# Reading a minibinder interface, one mutation at a time

The starting design is an 86-residue minibinder that rests its third and fourth helices against a bacterial target, a putative ATP-dependent zinc protease domain-containing protein.

Target sequence: MENLKIIGSDEWCAFETLGIPAIKARVDSGAKTSSIHASNILVFQKNGVDWVRFEVDPIQDDSSILIKCEAKLLRTKFVKSSMGYSEERLMIRTLLKLGDDTFRVRLTLASRDTMNYRMLLGREALNGRYLINPAKHCLLGRFSPDEVLCKYDKTTL

Starting design: SGRPMTLADKARFRELAGEYAKPLSPELRARFQQFVREWQGSPDVRFSTSNALAHAFDYAKRNGLSREELYQFVDVIEQTFAAMRQ

The two are predicted to dock like this:
């Protein structure tokens, strides 16, 4: 019997292979697949394989940080919004770091900035790994604004 | 997370991973074997995909693997642990 870790209503994550050492996610058990807000999304080909280029503003209150990302395009997916409308989103698969855990997740690229969080953690990331305490925040780690900025000064993979 | 790996777990990992690593180039396969030796010799080795992936990421940084090469390691590690849990 597995003892699942407890996480809060939001948690600090990293997508180090995308060049994002710190991004705060809302834990969203209402969503199946995790999402990240992205802009300037462009599909291109590298040796006959579809890739996606996109930009992320990972820190809500600091627009000076803009990360240019590339990843293989996994597929497109129609995602139903909270308003019930479908939209087409591009999907990638990438390594997520969450506390001491590292695992591969599917991640949709959301083109609209509609919330206080740049990222949502969906059930695919949570199932079999975590229980949610909705009254708590950042149980897997807290960072001061200076600590977050410091992470972005480091060389990325 | 995960329990400590026993000597039997380590041996079975190496056996199964050897099969899943066959599609890697010979050079990359040798580097994967080096990664496994380093990870399995670590004091914090765990029977955990997450533990192995964290070490693979650190190995990639130290040894200059491309992102594509790292994800080839990830594929082998995930398949190996999936097989070990059956």
């Amino acid at each position: 019997m597995e003892n699942l870790k407890i996480i809060g209503s939001d948690e600090w994550c990293a997508f180090e292979t995308l060049g994002i050492p710190a991004i705060k996610a809302r834990v969203d058990s209402g969503a199946k697949t995790s999402s990240i807000h992205a802009s300037n999304i462009l599909v291109f080909q590298k040796n006959g394989v579809d890739w996606v280029r996109f930009e992320v503003d990972p820190i809500q209150d600091d627009s000076s940080i803009l990360i240019k990302c590339e990843a293989k395009l996994l597929r497109t997916k129609f995602v139903k919004s909270s308003m019930g409308y479908s939209e087409e989103r591009l999907m990638i698969r990438t390594l997520l770091k969450l506390g001491d855990d590292t695992f591969r997740v599917r991640l949709t690229l959301a083109s609209r900035d509609t919330m206080n969080y740049r990222m949502l953690l969906g059930r695919e990331a949570l199932n079999g790994r975590y229980l949610i305490n909705p009254a708590k925040h950042c149980l897997l780690g807290r960072f001061s604004p200076d600590e977050v900025l410091c992470k972005y000064d480091k060389t990325t993979l | 997370s995960g329990r400590p790996m026993t000597l039997a777990d380590k041996a079975r990992f190496r056996e199964l991973a050897g099969e899943y690593a066959k599609p890697l180039s010979p050079e990359l396969r040798a580097r994967f074997q080096q990664f496994v030796r380093e990870w399995q010799g670590s004091p914090d080795v765990r029977f955990s995909t997450s533990n192995a992936l964290a070490h693979a990421f650190d190995y990639a940084k130290r040894n200059g693997l491309s992102r594509e090469e790292l994800y080839q390691f990830v594929d082998v590690i995930e398949q190996t642990f999936a097989a070990m849990r059956q």

On binder helix 3, S50 hydrogen-bonds to the backbone of target T102, and L53 lies against that residue. Binder F57 covers target E16, T17 and L157, and binder K61 also meets L157.

On helix 4, R67 hydrogen-bonds to the target backbone, Y71 sits among target T17, T94 and L95, and V74 leans on L95. Binder D75 and E78 form salt bridges with target R104.

All structures here are computed models, and the binding outcomes are predicted from them rather than measured.

## Trial 1: E68D

Problem: What happens when E68D shortens an acidic side chain on binder helix 4?

Solution: The mutation is predicted to be advantageous. E68 only grazes target K72, whereas D68 forms a salt bridge with it, perhaps because the shorter chain positions the charge better. Although binder F57 loses contact with target L157, this variant becomes the running best.

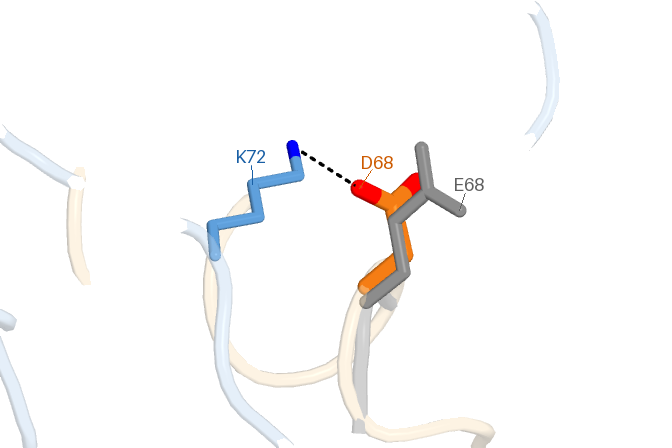
E68D beside target K72, with the old side chain in gray, the new one in orange and target residues in blue. The close-ups each come from a single predicted structure, whose polar contacts are dashed; the text follows the consensus of the predictions, so the two can differ.

## Trial 2: V74F

Problem: V74F puts an aromatic ring on helix 4. How does the design respond?

Solution: It is expected to be a much weaker binder. V74 nestles against target L95 and R104, while the variant has no reliable binding arrangement. The ring may be too bulky for that space, and valine stays.

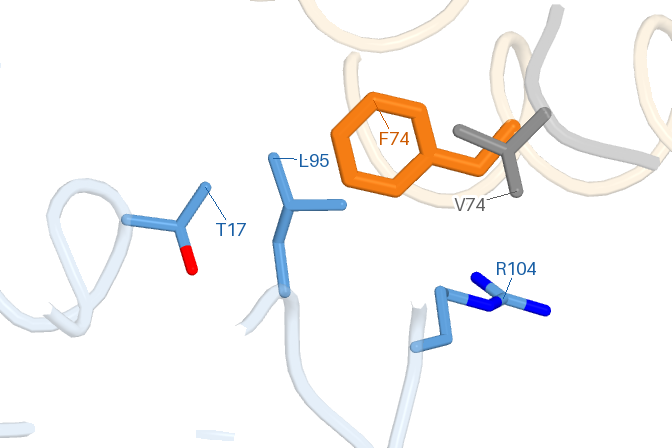
V74F with target T17, L95 and R104.

## Trial 3: L53M

Problem: Does it matter if L53M exchanges one nonpolar side chain for another on helix 3?

Solution: The exchange is predicted to be severely damaging. L53 rests on target T102, but with methionine the binder cannot be placed with confidence. The contacts do not explain so large an effect. Leucine is kept.

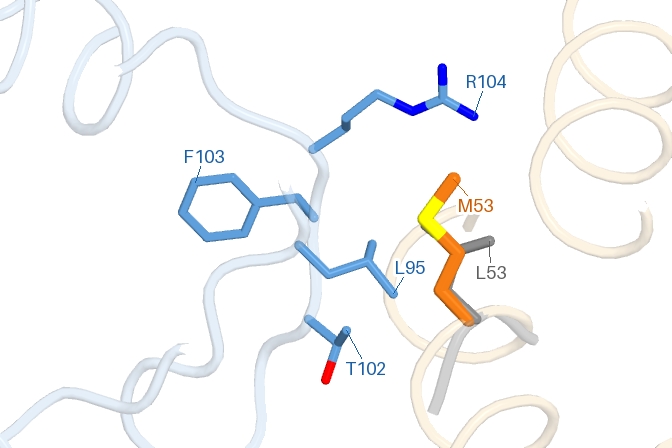
L53M near target L95, T102, F103 and R104.

## Trial 4: Y71S

Problem: On helix 4, Y71S keeps a hydroxyl but removes the ring. What follows?

Solution: This is expected to reduce affinity, so it is set aside. Y71 hydrogen-bonds to target T17, T94 and the L95 backbone, and lies against T94 and L95. Serine merely brushes T17, probably for lack of reach. The binder shifts, and its R67 trades backbone bonds at target T17 and E70 for bonding at L18.

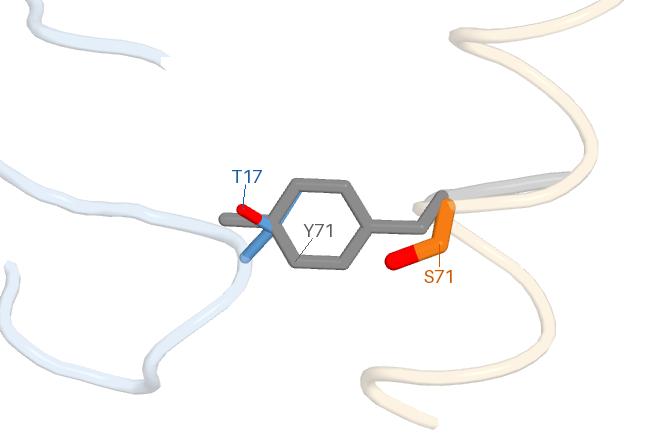
Y71S near target T17, with the old binder overlaid on the new pose.

## Trial 5: Y71V

Problem: How does a small nonpolar residue, Y71V, fare at the same position?

Solution: A weaker binder is expected. Valine presses against target T17, but its side chain cannot make tyrosine's hydrogen bonds. The binder shifts as it does with serine, and new helix 3 contacts with target L95 and T102 apparently fail to compensate. Tyrosine remains.

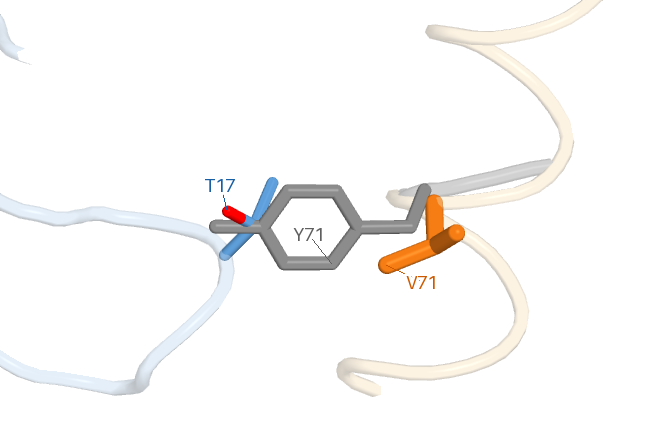
Y71V near target T17, with the old binder overlaid on the new pose.

## Trial 6: Y71D

Problem: What if Y71D places a negative charge there?

Solution: On this running best, the mutation is predicted to be highly damaging and is dropped. No dependable pose emerges, which suggests that aspartate does not replace tyrosine's hold on target T17, T94 and L95 in this setting.

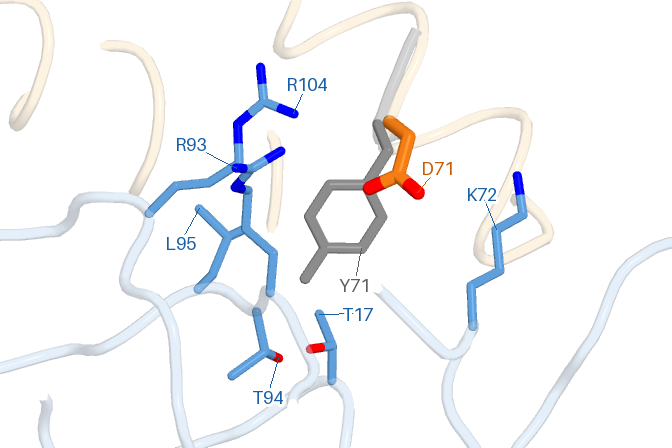
Y71D among target T17, K72, R93, T94, L95 and R104.

## Trial 7: R67L

Problem: R67L replaces a long, positive side chain on helix 4 with a nonpolar one. What is the effect?

Solution: It is expected to enhance affinity and joins the running best. Arginine's hydrogen bonds to the backbone of target T17 and E70 disappear, but leucine still sits against T17, and binder Y71 gains contact with target R104. Burying leucine may simply cost less than stripping water from arginine.

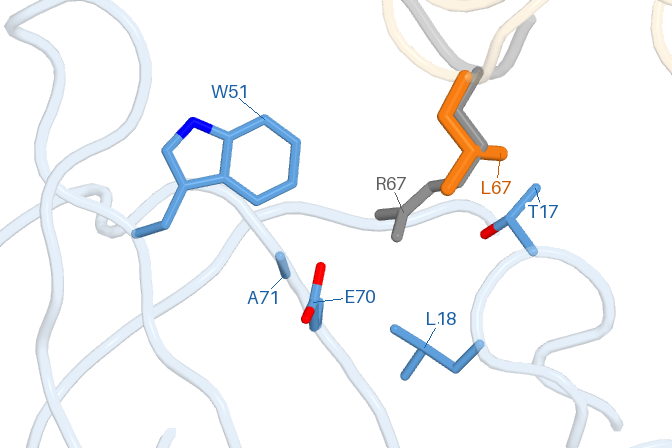
R67L with target T17, W51 and E70.

## Trial 8: E78F

Problem: Farther along helix 4, what does E78F do by trading charge for a ring?

Solution: A sharp reduction in affinity is expected. Phenylalanine cannot reproduce the salt bridge from E78 to target R104, and the complex becomes uncertain. That charge pairing probably helps anchor the helix, so glutamate stays.

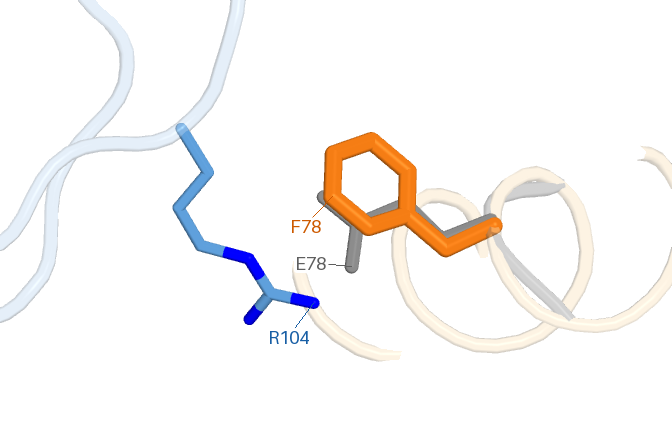
E78F beside target R104, with the variant overlaid on the earlier design's pose.

## Trial 9: Y71T

Problem: Y71T offers helix 4 both a branch and a hydroxyl. How does it compare with tyrosine?

Solution: The variant is expected to be a far weaker binder and is discarded. Threonine only skims target R104 and loses tyrosine's contacts with T17, T94 and L95. Like serine and valine, it seems too short to maintain that network.

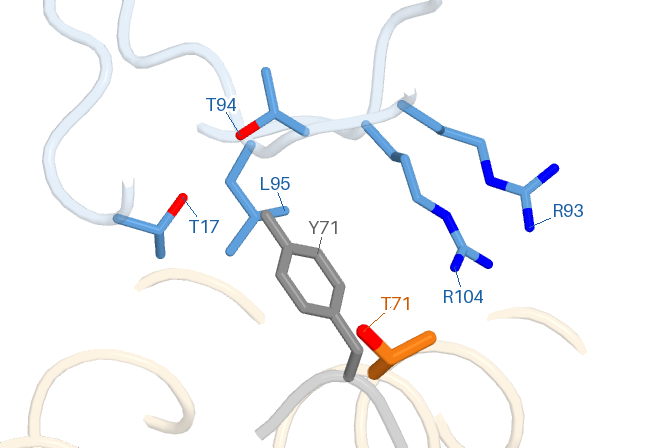
Y71T among target T17, R93, T94, L95 and R104.

## Trial 10: D75W

Problem: What comes of D75W, which swaps a small acid on helix 4 for the largest aromatic residue?

Solution: The swap is predicted to be very damaging. D75 pairs with target R104, whereas tryptophan leaves the binder without a convincing placement. Lost charge, added bulk or both could be responsible. Aspartate is retained.

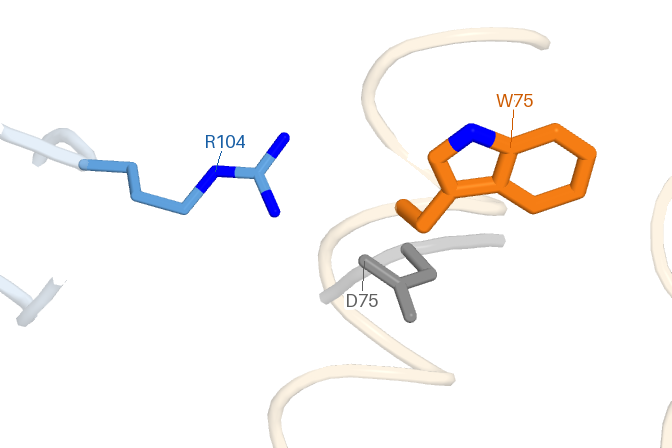
D75W beside target R104.

## Trial 11: L53F

Problem: Back on helix 3, how does the larger, flatter side chain of L53F perform?

Solution: It is expected to reduce affinity greatly, so leucine stays. Phenylalanine extends the contact from target T102 to L95 and F103, while binder Y71 loses touch with target R104. These changes do not clearly explain the drop, but they show that broader contact need not improve a prediction.

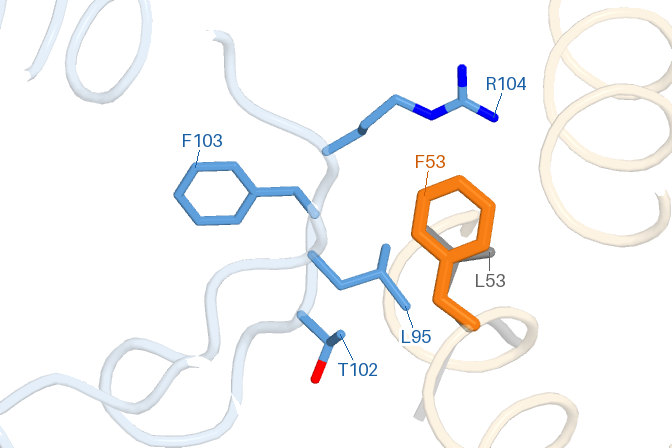
L53F near target L95, T102, F103 and R104.

## Trial 12: F57L

Problem: F57L turns a ring on helix 3 into a smaller, branched side chain. Which way does the prediction move?

Solution: A stronger binder is expected, and F57L is carried forward. Leucine keeps the contact with target E16 and gives up T17, while binder K61 gains a salt bridge to E16. The smaller residue may leave room for those charges to meet.

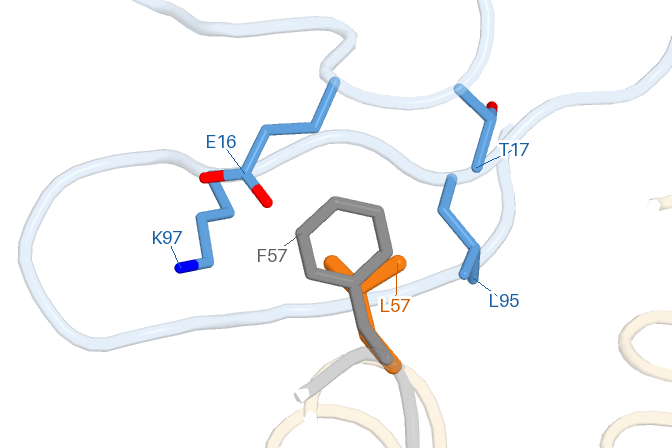
F57L with target E16, T17, L95 and K97.

## Trial 13: D75G

Problem: What happens when D75G removes a helix 4 side chain altogether?

Solution: The removal is predicted to be damaging and is not kept. The salt bridge to target R104 dwindles to a faint touch, and binder Y71 also loses contact with R104. Since glycine and tryptophan both fall short, the acid itself probably matters, though glycine may also loosen the helix.

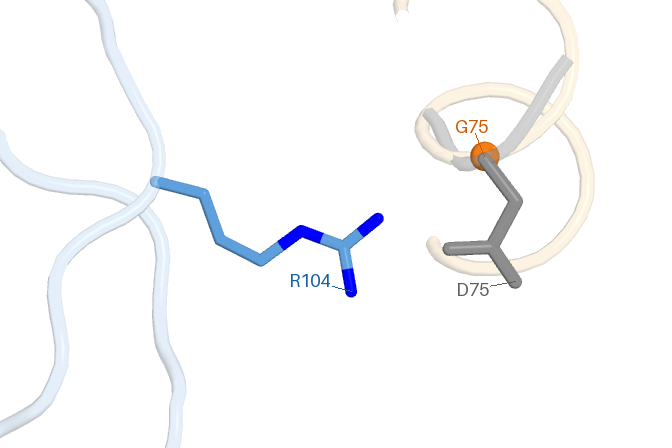
D75G beside target R104.

## Trial 14: L53N

Problem: L53N makes a helix 3 residue polar with little change in size. What results?

Solution: Reduced affinity is expected, and the running best stands. Asparagine keeps leucine's contact with target T102, hydrogen-bonds to its backbone and reaches target L95. Those gains may not repay the cost of partly burying a polar amide.

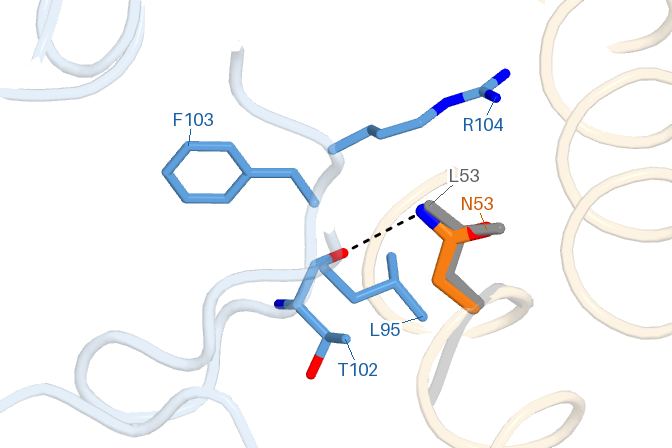
L53N near target L95, T102, F103 and R104.

## Trial 15: S50R

Problem: How does helix 3 respond to S50R, which adds length and positive charge?

Solution: The mutation is predicted to be strongly damaging. Serine's hydrogen bond to the backbone of target T102 gives way to salt bridges with target E2 and D101, but arginine also approaches the target's positive R129. Elsewhere, binder D68 parts from target K72. Repulsion and lost contacts plausibly outweigh the gains, so serine stays.

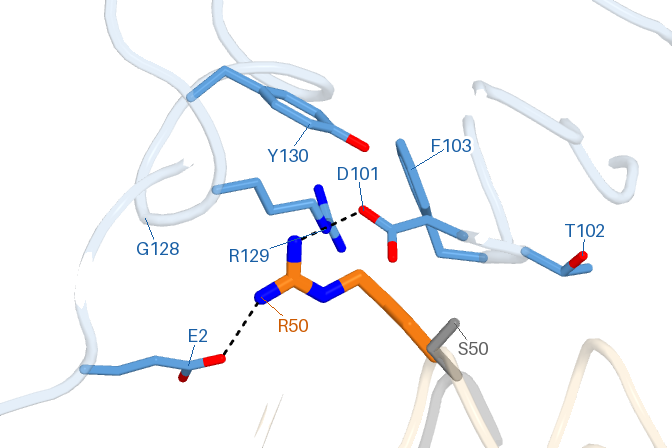
S50R among target E2, D101, T102, F103 and R129.

## Trial 16: Y71D

Problem: With R67L and F57L now in place, what does Y71D do on helix 4?

Solution: This time it is expected to enhance affinity, and it enters the running best. Tyrosine's hydrogen bonds and packing are replaced by salt bridges to target R93 and R104. Binder L57 also reaches target L95, and binder L67 meets target W51. The leucines may permit a seating that suits aspartate, although the comparison with trial 6 cannot separate their roles.

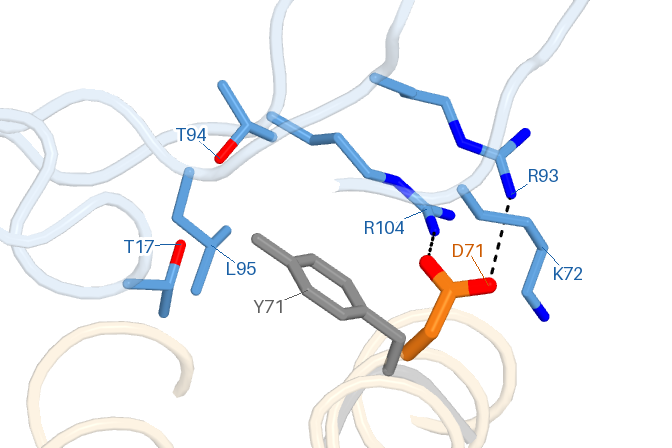
Y71D among target T17, K72, R93, T94, L95 and R104.

## Trial 17: K61Q

Problem: Does neutralizing a helix 3 lysine with K61Q change the prediction?

Solution: The mutation is predicted to be tolerated, with about the same affinity, and is not adopted. K61 forms a salt bridge with target E16, whereas glutamine finds no lasting partner. That bridge apparently contributes little here.

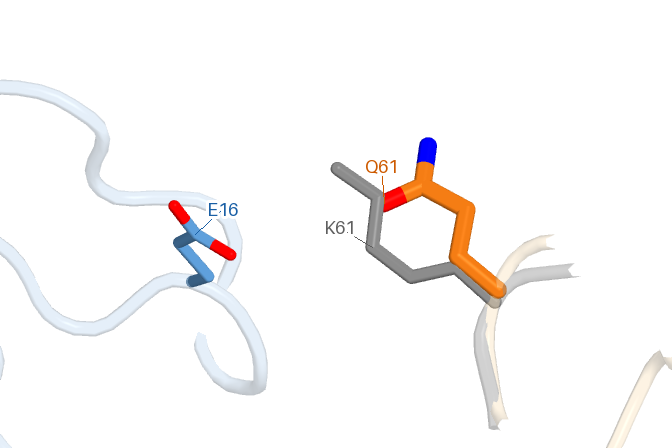
K61Q beside target E16.

## Trial 18: L53Y

Problem: What does L53Y achieve by placing a hydroxyl-bearing ring on helix 3?

Solution: Affinity is expected to be roughly unchanged, so leucine remains. Tyrosine spreads from target T102 onto L95 and F103. Binder D71 exchanges target R93 for K72, and binder L57 leaves target E16. The contacts do not explain why tyrosine is tolerated when phenylalanine is not, and both the hydroxyl and the surrounding design differ.

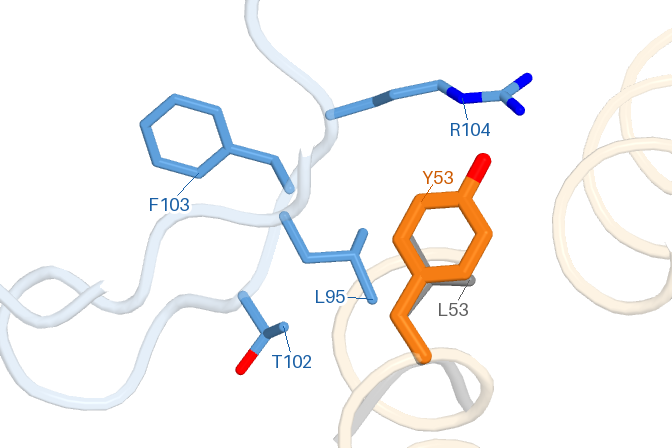
L53Y near target L95, T102, F103 and R104.

## The resulting design

The overall best comes from trial 16 and carries F57L, R67L, E68D and Y71D. It is expected to be a much stronger binder than the starting design, and its interface is modeled with confidence.

Final sequence: SGRPMTLADKARFRELAGEYAKPLSPELRARFQQFVREWQGSPDVRFSTSNALAHALDYAKRNGLSLDELDQFVDVIEQTFAAMRQ

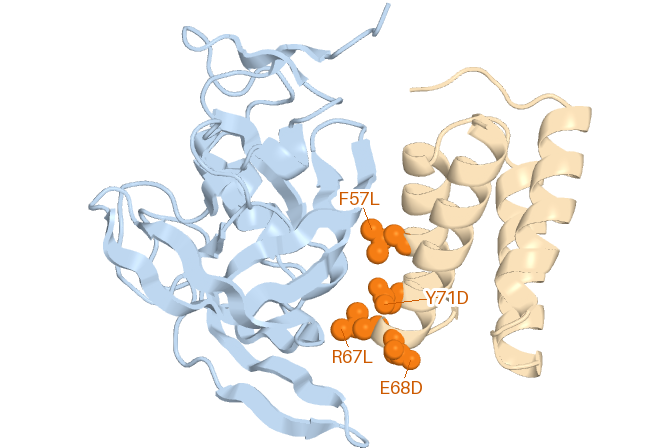
The whole final complex, with the target in pale blue, the binder in pale orange and side chains that differ from the start as orange spheres.

## What this target wants from a binder

The predictions favor an acidic helix 4 facing the target's positive strand residues. Binder D68 pairs with target K72, binder D71 with target R93 and R104, and binder D75 and E78 with R104. Aspartate at 71 is favored only in the design with leucines at 57 and 67. In the earlier designs, tyrosine outperforms every replacement tried.

They also favor moderately sized nonpolar residues beside those charges: binder L57 against target E16 and L95, binder L67 against target T17 and W51, and binder V74 against target L95, which the untested binder L70 also touches. Near target T102, they support a small hydrogen-bonding serine at binder position 50 and leucine at 53. The final design tolerates tyrosine at 53 or glutamine at 61.

The predictions argue against removing the acids at binder positions 75 and 78, adding a ring at 74, or placing arginine at 50 near target R129. They likewise disfavor small neutral residues at 71 and, in the designs tested, methionine, phenylalanine or asparagine at 53.